Researcher: The target is an acetyltransferase from Escherichia coli, with this sequence: LPGTIISNGVKIGFATEIKNAVIEAEATIGPQCFIADSVVANQAYLGAQVRTSNHRLDEQPVSVRTPEGIIATGCDKLGCYIGKRSRLGVQVIILPGRIISPNTQLGPRVIVERNLPSGTYSLRQELIRTGD

The starting design is a 93-residue minibinder: MRFLARGQREALEALFGLLDGADRFLAFIHIQQLVAEIPRRFRRSGDRDGAVTATRRFPLRSDGKRRDIVVRLSLRKDGDDLRVRFEIEARRR

Backbone model:
């Protein structure tokens, strides 16, 4: 079975694992990522410790939602699609089968739980000072 | 339009040449499905029939035109060897 396809100009950070994935030209993948069973499109940028989840916890085959309906893939393992020129902050997690549209920016630690149309997404955080 | 490929990598490269954006992910998915399906079919009937074929079809919409991409994966017994063949065709709908 085939392994990973890596195109020209790709940069891959230290200790990153890539399995059965297509990495298109000029993409940058930070250190300590896990990218499996996925397609990372041209010029995408992935921060450190971005992780694709390629297996559902309920052990059902992965489904992919498209505008034309849900595709029951029959695959036990399937990661995600990261659209071209998208920029993912550190420690972003993508659940199985999700599609991130092109030109999308994700702040740190976003968990991608649905397909994301193009845009900028971040978590709201409130720091509460309880000590001196 | 029709292409022949002798492996999954060559098939994906051909499909990606015809597609853009998220359609490449759909092609990736369909190839994964074919690769998972064919060994199971061959174990059930491949020795009796000498060959098994699985087909996936997915729509392509580009510039107002509609086409089906048809991918056919064949596994064929050739002596003691098994031969893998991908046939990729773009058809009008």
């Amino acid at each position: 079975l085939p392994g990973t396809i890596i195109s020209n100009g790709v940069k891959i950070g230290f200790a990153t694992e890539i399995k059965n994935a297509v990495i298109e030209a000029e993409a940058t993948i930070g250190p300590q990522c896990f990218i499996a069973d996925s397609v990372v499109a041209n010029q995408a940028y992935l921060g450190a410790q971005v992780r694709t989840s390629n297996h559902r916890l309920d052990e059902q085959p992965v489904s992919v939602r498209t505008p034309e309906g849900i595709i029951a893939t029959g695959c036990d393992k399937l990661g995600c699609y990261i659209g071209k020129r998208s920029r993912l902050g550190v420690q972003v997690i993508i659940l199985p089968g999700r599609i991130i549209s092109p030109n999308t920016q994700l702040g740190p630690r976003v968990i991608v739980e649905r397909n994301l149309p193009s845009g900028t997404y971040s978590l709201r955080q409130e720091l509460i000072r309880t000590g001196d | 339009m029709r292409f022949l490929a002798r492996g999954q990598r060559e098939a994906l490269e051909a499909l990606f040449g015809l597609l853009d954006g998220a359609d490449r992910f759909l092609a990736f998915i369909h190839i994964q499905q074919l690769v998972a399906e064919i060994p199971r079919r061959f174990r059930r009937s491949g020795d009796r029939d000498g060959a098994v074929t699985a087909t996936r079809r997915f729509p392509l919409r580009s510039d107002g035109k509609r086409r089906d991409i048809v991918v056919r994966l064949s596994l064929r017994k050739d002596g003691d060897d098994l031969r893998v063949r991908f046939e990729i065709e773009a058809r009008r709908r």

Where does it sit on the target?

Modeller: It covers a patch of strands and loops. The target offers hydrophobic side chains there, including Ile5, Val22, Val39, Val64, Leu78, Tyr81 and Ile99, along with charged ones such as Glu24, Asp37 and Lys84. The binder meets them mainly with its first two helices. Structures and outcomes alike are computed, so however plausible an effect seems, it has not been measured.

Researcher: With that design as the reference, what does asparagine in place of the binder's Asp20 do?

Modeller: The mutant ranks about the same, so the reference stays. Asp20, in the loop between those helices, only grazes the target's Lys84, and asparagine makes no lasting contact. There seems to be little to lose by removing the charge.

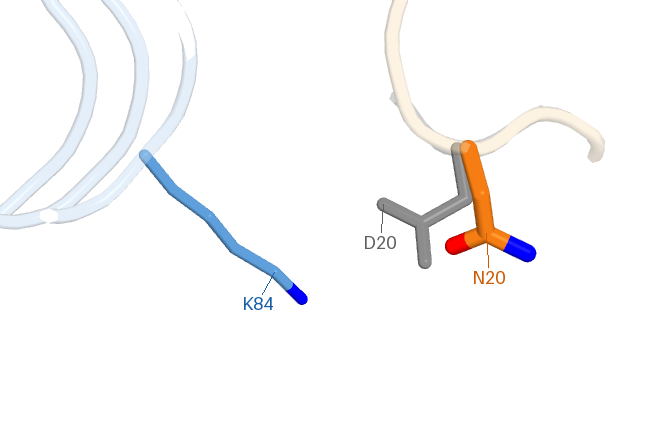
Asparagine (orange) in place of binder Asp20 (gray), with the target's Lys84 in blue. Each close-up shows one of several predicted models, with close polar atoms joined by dashes; the description keeps to bonds found in a majority of the models.

Researcher: What about leucine in place of Phe16, in the first helix?

Modeller: That is predicted to bind far more weakly, and the edit is dropped. Phenylalanine lies against the target's Val22 and Val39, whereas leucine reaches only Val22. Binder Arg24 and Phe28 gain some packing, but apparently not enough to replace a broad ring spanning both valines.

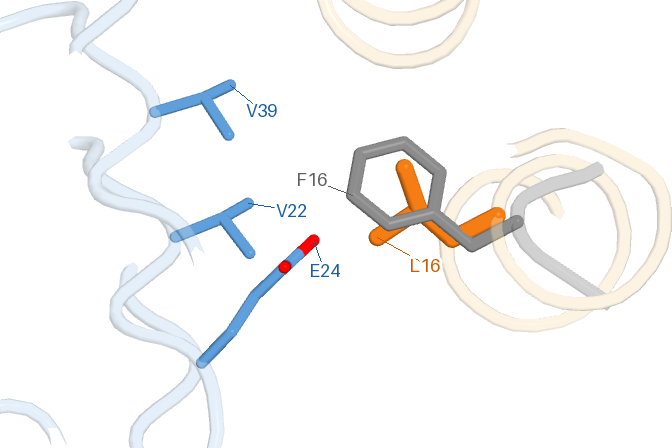
Leucine in place of Phe16, with target Val22, Glu24 and Val39.

Researcher: And glutamate in place of Asp20?

Modeller: Predicted binding is essentially unchanged, and aspartate stays. Glutamate keeps the charge and adds reach, yet finds no stable partner in the target's Lys84 or elsewhere.

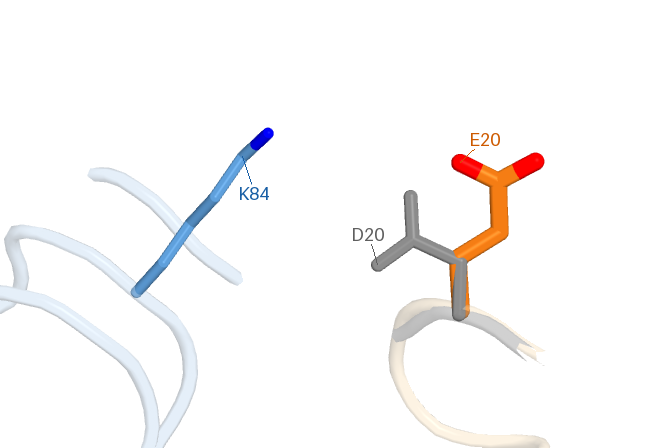
Glutamate in place of Asp20, with target Lys84.

Researcher: Suppose the binder has isoleucine in place of Leu12 and glutamate in place of Pro39.

Modeller: This mutant ranks higher and becomes the reference. In the first helix, Leu12 only brushes the target's Ile5, while isoleucine settles against both Ile5 and Val22. In the second helix, Pro39 has no regular contact and glutamate just reaches target Leu1. Binder Ile29 loses its packing with target Val64, as does binder Gln33 with target Thr73. A closer hydrophobic fit at position 12 is a plausible cause, but the two edits cannot be separated.

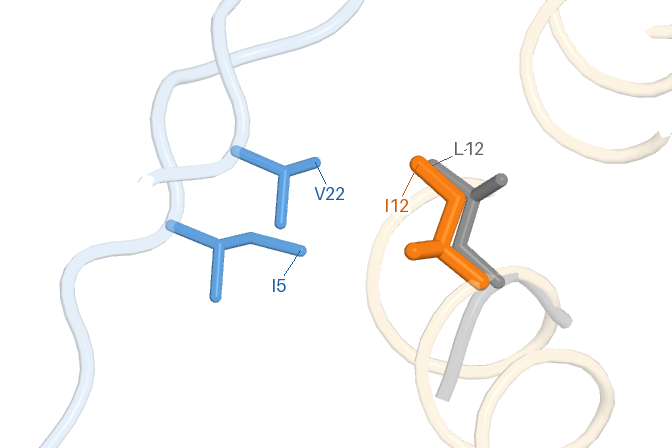
Isoleucine in place of Leu12, with target Ile5 and Val22.

Researcher: What happens with phenylalanine in place of Leu26 and arginine in place of Phe28, both in the second helix?

Modeller: The calculation strongly disfavors the pair, and neither is kept. In the reference, Leu26 rests on target Ile71, and Phe28 covers target Val22, Asp37, Val39 and Leu78. The mutant cannot be placed reliably on the target, so its contacts are unknown. A charge on that largely hydrophobic patch could be costly, though the bulkier residue 26 may contribute.

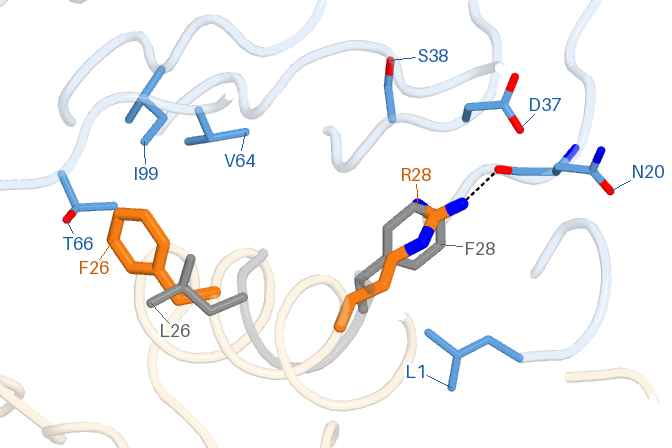
Arginine in place of Phe28 and phenylalanine in place of Leu26, with target residues including Asn20, Asp37, Val64 and Thr66.

Researcher: How about arginine in place of Glu13, with tyrosine in place of Ala22?

Modeller: The modelled interaction gets stronger, and both edits enter the reference. Ala22, at the start of the second helix, touches target Tyr81 and Ile99; tyrosine keeps these and extends to target Thr66 and Pro67. In the first helix, Arg13 lies against target Ile5, which glutamate hardly reaches, and binder Ala5 now meets target Pro2. Both larger side chains appear to cover more surface, so either could be responsible.

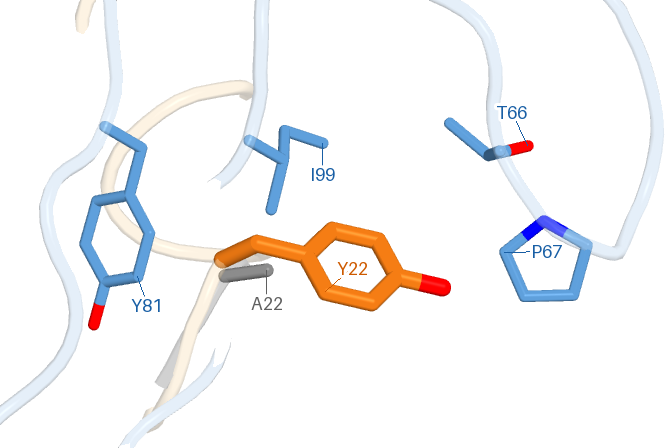
Tyrosine in place of Ala22, with target Thr66, Pro67, Tyr81 and Ile99.

Researcher: What does arginine in place of Phe16 do?

Modeller: It is predicted to impair binding severely, so phenylalanine remains. Arginine gives up target Val22 and Val39 and finds nothing stable instead, presumably because valines offer its charge no partner. Binder Gly21 also loses its backbone hydrogen bond to target Tyr81, and binder Tyr22 comes away from that same ring, suggesting a wider disturbance.

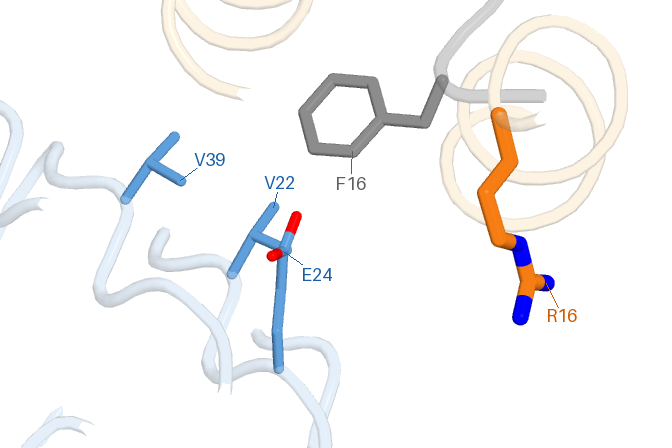
Arginine in place of Phe16, with target Val22, Glu24 and Val39.

Researcher: And serine in place of Asp20?

Modeller: It ranks about level with the reference, which stands. In this reference Asp20 forms a salt bridge with target Lys84, while serine has no steady contact. The bridge therefore seems to be worth little, as is common for charge pairs exposed to water.

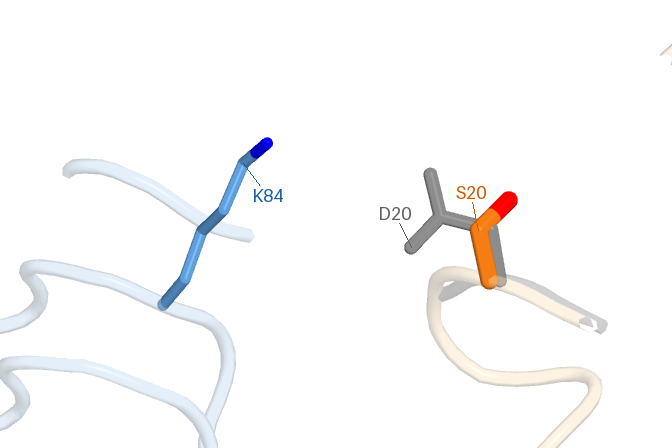
Serine in place of Asp20, with target Lys84.

Researcher: What of leucine in place of Phe25, together with histidine in place of Arg61?

Modeller: This mutant ranks lower and is set aside. From the second helix, Phe25 contacts target Val39, Val64, Leu78, Cys80, Tyr81 and Ile99; the smaller leucine retains only Val39, Cys80 and Tyr81. In the first strand, histidine trades Arg61's salt bridge with target Glu68 for contact with target Ile71. The cost could come from thinner packing, the missing charge pair, or both.

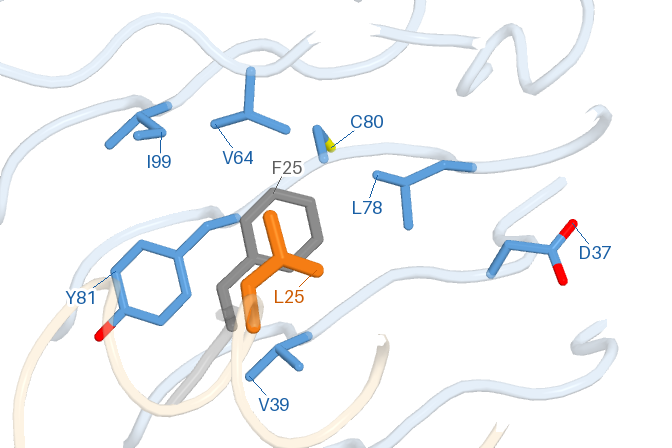
Leucine in place of Phe25, with target residues including Val39, Val64, Leu78, Cys80, Tyr81 and Ile99.

Researcher: Take arginine in place of Gln33 and glutamine in place of Arg66.

Modeller: The calculation has no real preference, and neither edit is carried forward. Gln33, in the second helix, touches target Cys75. Arginine keeps that contact, leans on target Gly74 and hydrogen bonds to its backbone. Binder position 66, in the second strand, stays off the target either way. The added contacts bring no evident net benefit.

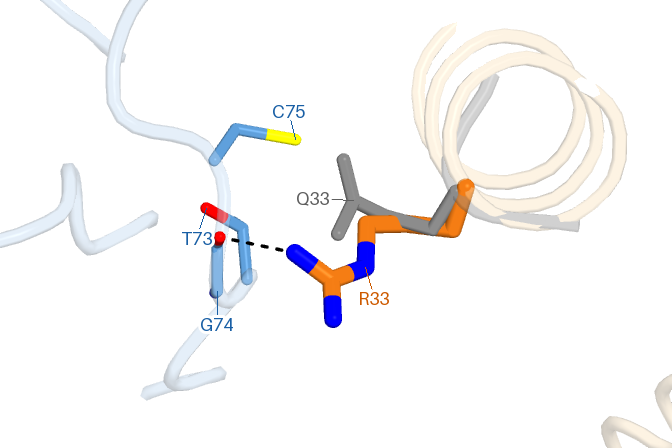
Arginine in place of Gln33, with target Thr73, Gly74 and Cys75.

Researcher: What about phenylalanine in place of Leu26, now with serine in place of Gln32?

Modeller: Weaker binding is predicted, so the reference holds. Phenylalanine keeps target Ile71 and adds Thr66, but binder Tyr22 loses target Thr66 and Pro67, as though the two rings compete for room. Further along the second helix, Gln32's hydrogen bond to target Asn20 gives way to a glancing touch from the shorter serine. Either change might account for the drop.

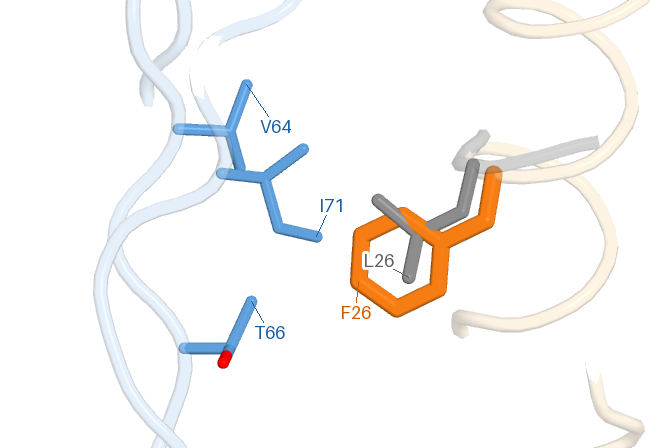
Phenylalanine in place of Leu26, with target Val64, Thr66 and Ile71.

Researcher: And valine in place of Lys65?

Modeller: The ranking hardly moves, and lysine is retained. Neither side chain engages the target from this position in the binder's second strand.

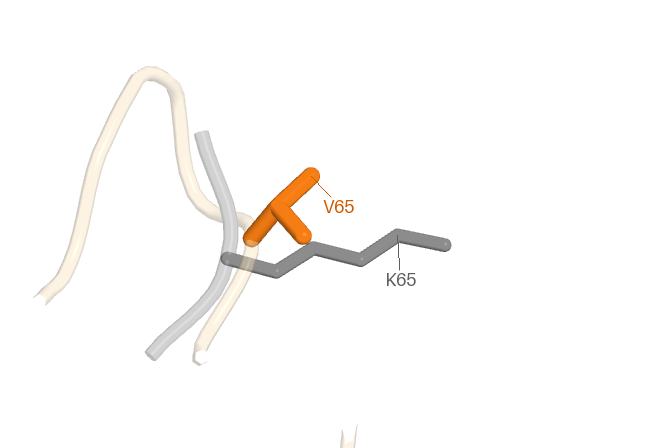
Valine in place of Lys65, with no target residue near enough to draw.

Researcher: How does the binder fare with phenylalanine in place of both Ala5 and Ile29?

Modeller: The modelled interaction gets weaker, and the pair is discarded. In the first helix, Ala5 sits against target Pro2, a contact the ring fails to keep. In the second, Ile29 touches target Thr73 and Leu78, and phenylalanine adds Val64 and Ile71. The loss at position 5 may outweigh that gain, or the ring at 29 may fit poorly despite touching more.

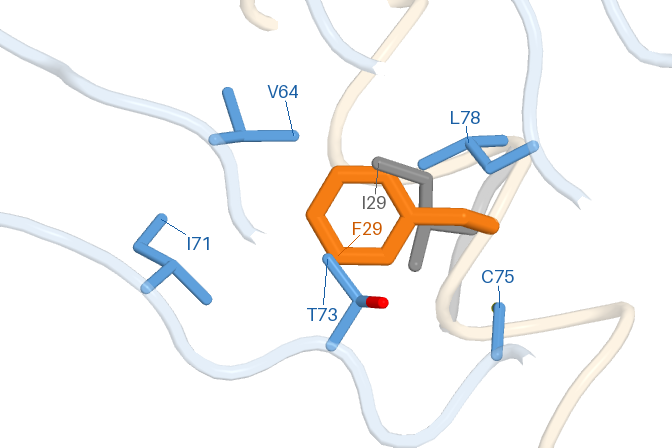
Phenylalanine in place of Ile29, with target Val64, Ile71, Thr73, Cys75 and Leu78.

Researcher: What does proline in place of Arg66 do?

Modeller: It is predicted to leave binding much as it is, and is not adopted. Neither residue holds a contact with the target from the second strand. Binder Gln33 shifts from target Cys75 to Thr73, hydrogen bonding to its backbone, in what looks like an even exchange.

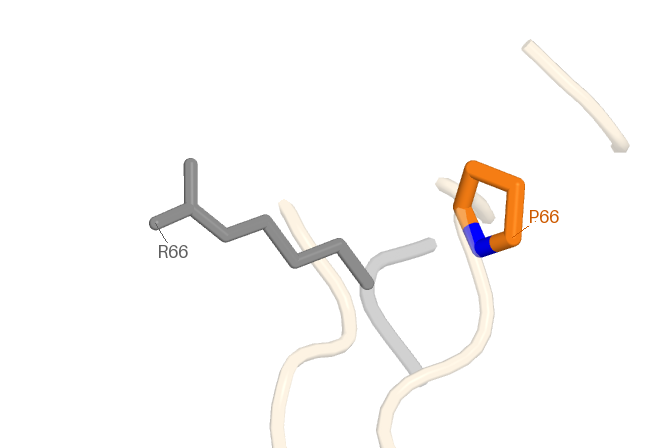
Proline in place of Arg66, with the old binder overlaid on the new pose and no target residue close enough to show.

Researcher: And threonine in place of Pro59?

Modeller: This edit is predicted to improve binding, and the mutant becomes the reference. Neither residue makes a lasting target contact from the first strand, though binder Leu26 gains contact with target Thr66. Threonine generally suits a strand better than proline and might let the fold settle differently, but the contacts at position 59 do not explain the result.

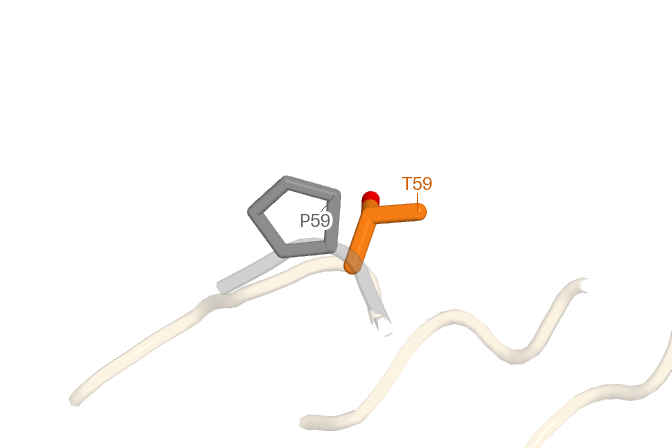
Threonine in place of Pro59, with no target residue close enough to appear.

Researcher: What happens with glutamate in place of Arg2 and tyrosine in place of Phe16?

Modeller: The mutant ranks far lower and is not kept. Arg2, in the first helix, only skims target Pro2, and glutamate loses even that. Tyrosine holds target Val22 but not Val39. Binder Gln8 gains contacts at the target's N-terminus, while binder Arg9, Tyr22 and Phe25 lose target Ile5, Pro67 and Val64, respectively. A hydroxyl poorly suited to the valine patch would agree with the other edits at 16, although this pair does not isolate it.

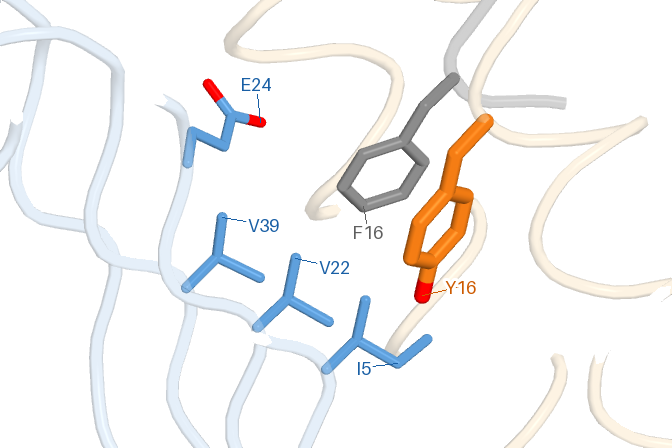
Tyrosine in place of Phe16, with target Ile5, Val22, Glu24 and Val39.

Researcher: How about arginine in place of Gln32?

Modeller: The modelled interaction is about as strong as before, so glutamine stays. Its hydrogen bond to target Asn20 is exchanged for a salt bridge with target Asp37 and a hydrogen bond to the backbone of target Lys77. Binder Phe28 also swaps target Asn20 for Ser38. One polar arrangement seems to serve as well as the other.

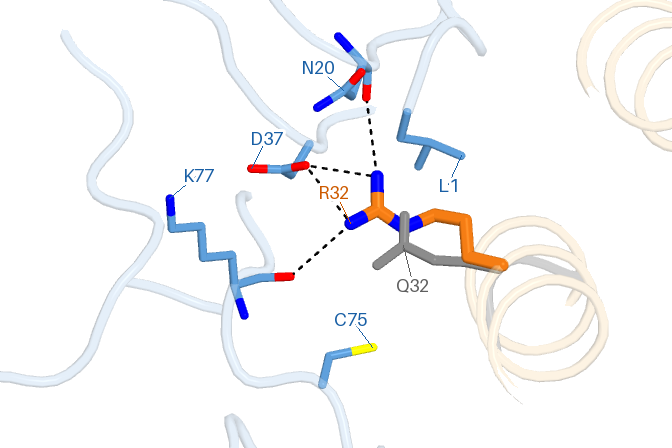
Arginine in place of Gln32, with target residues including Asn20, Asp37 and Lys77.

Researcher: Which design is best overall?

Modeller: The one carrying Ile12, Arg13, Tyr22, Glu39 and Thr59. It ranks far higher than the start, and its interface is predicted with confidence: MRFLARGQREAIRALFGLLDGYDRFLAFIHIQQLVAEIERRFRRSGDRDGAVTATRRFTLRSDGKRRDIVVRLSLRKDGDDLRVRFEIEARRR

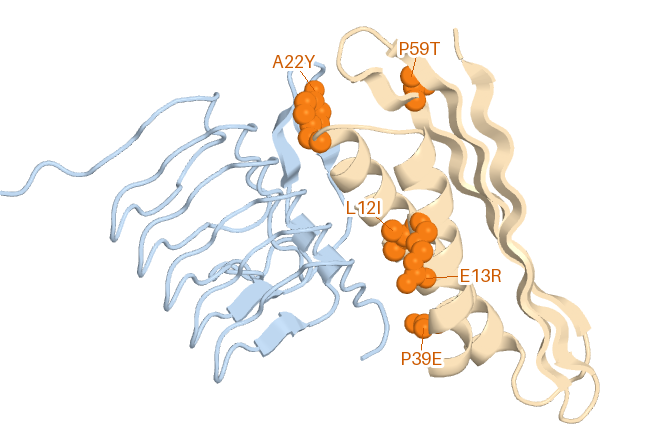
The whole final complex, with the target pale blue, the binder pale orange and the side chains that differ from the start as orange spheres.

Researcher: So what does this target want from a binder?

Modeller: The predictions favor an aromatic, hydrophobic center. The clearest case is binder Phe16, across target Val22 and Val39. Binder Phe25, reaching from target Val39 to Tyr81 and Ile99, and binder Phe28, over target Val22 and Val39, also appear to carry the interface, though that evidence comes from paired edits.

Around them, the favored binder has Ile12 and Arg13 against target Ile5, Tyr22 reaching target Thr66 and Pro67, and medium-sized aliphatic residues at 26 and 29. Away from the interface, threonine is preferred to proline at 59. Binder positions 20, 32 and 33 accept other polar side chains, but new hydrogen bonds or salt bridges at 32 and 33 bring no predicted gain.

The calculation argues against making the central phenylalanines smaller, charged or more polar and, less certainly, against bulky rings at binder positions 5, 26 and 29.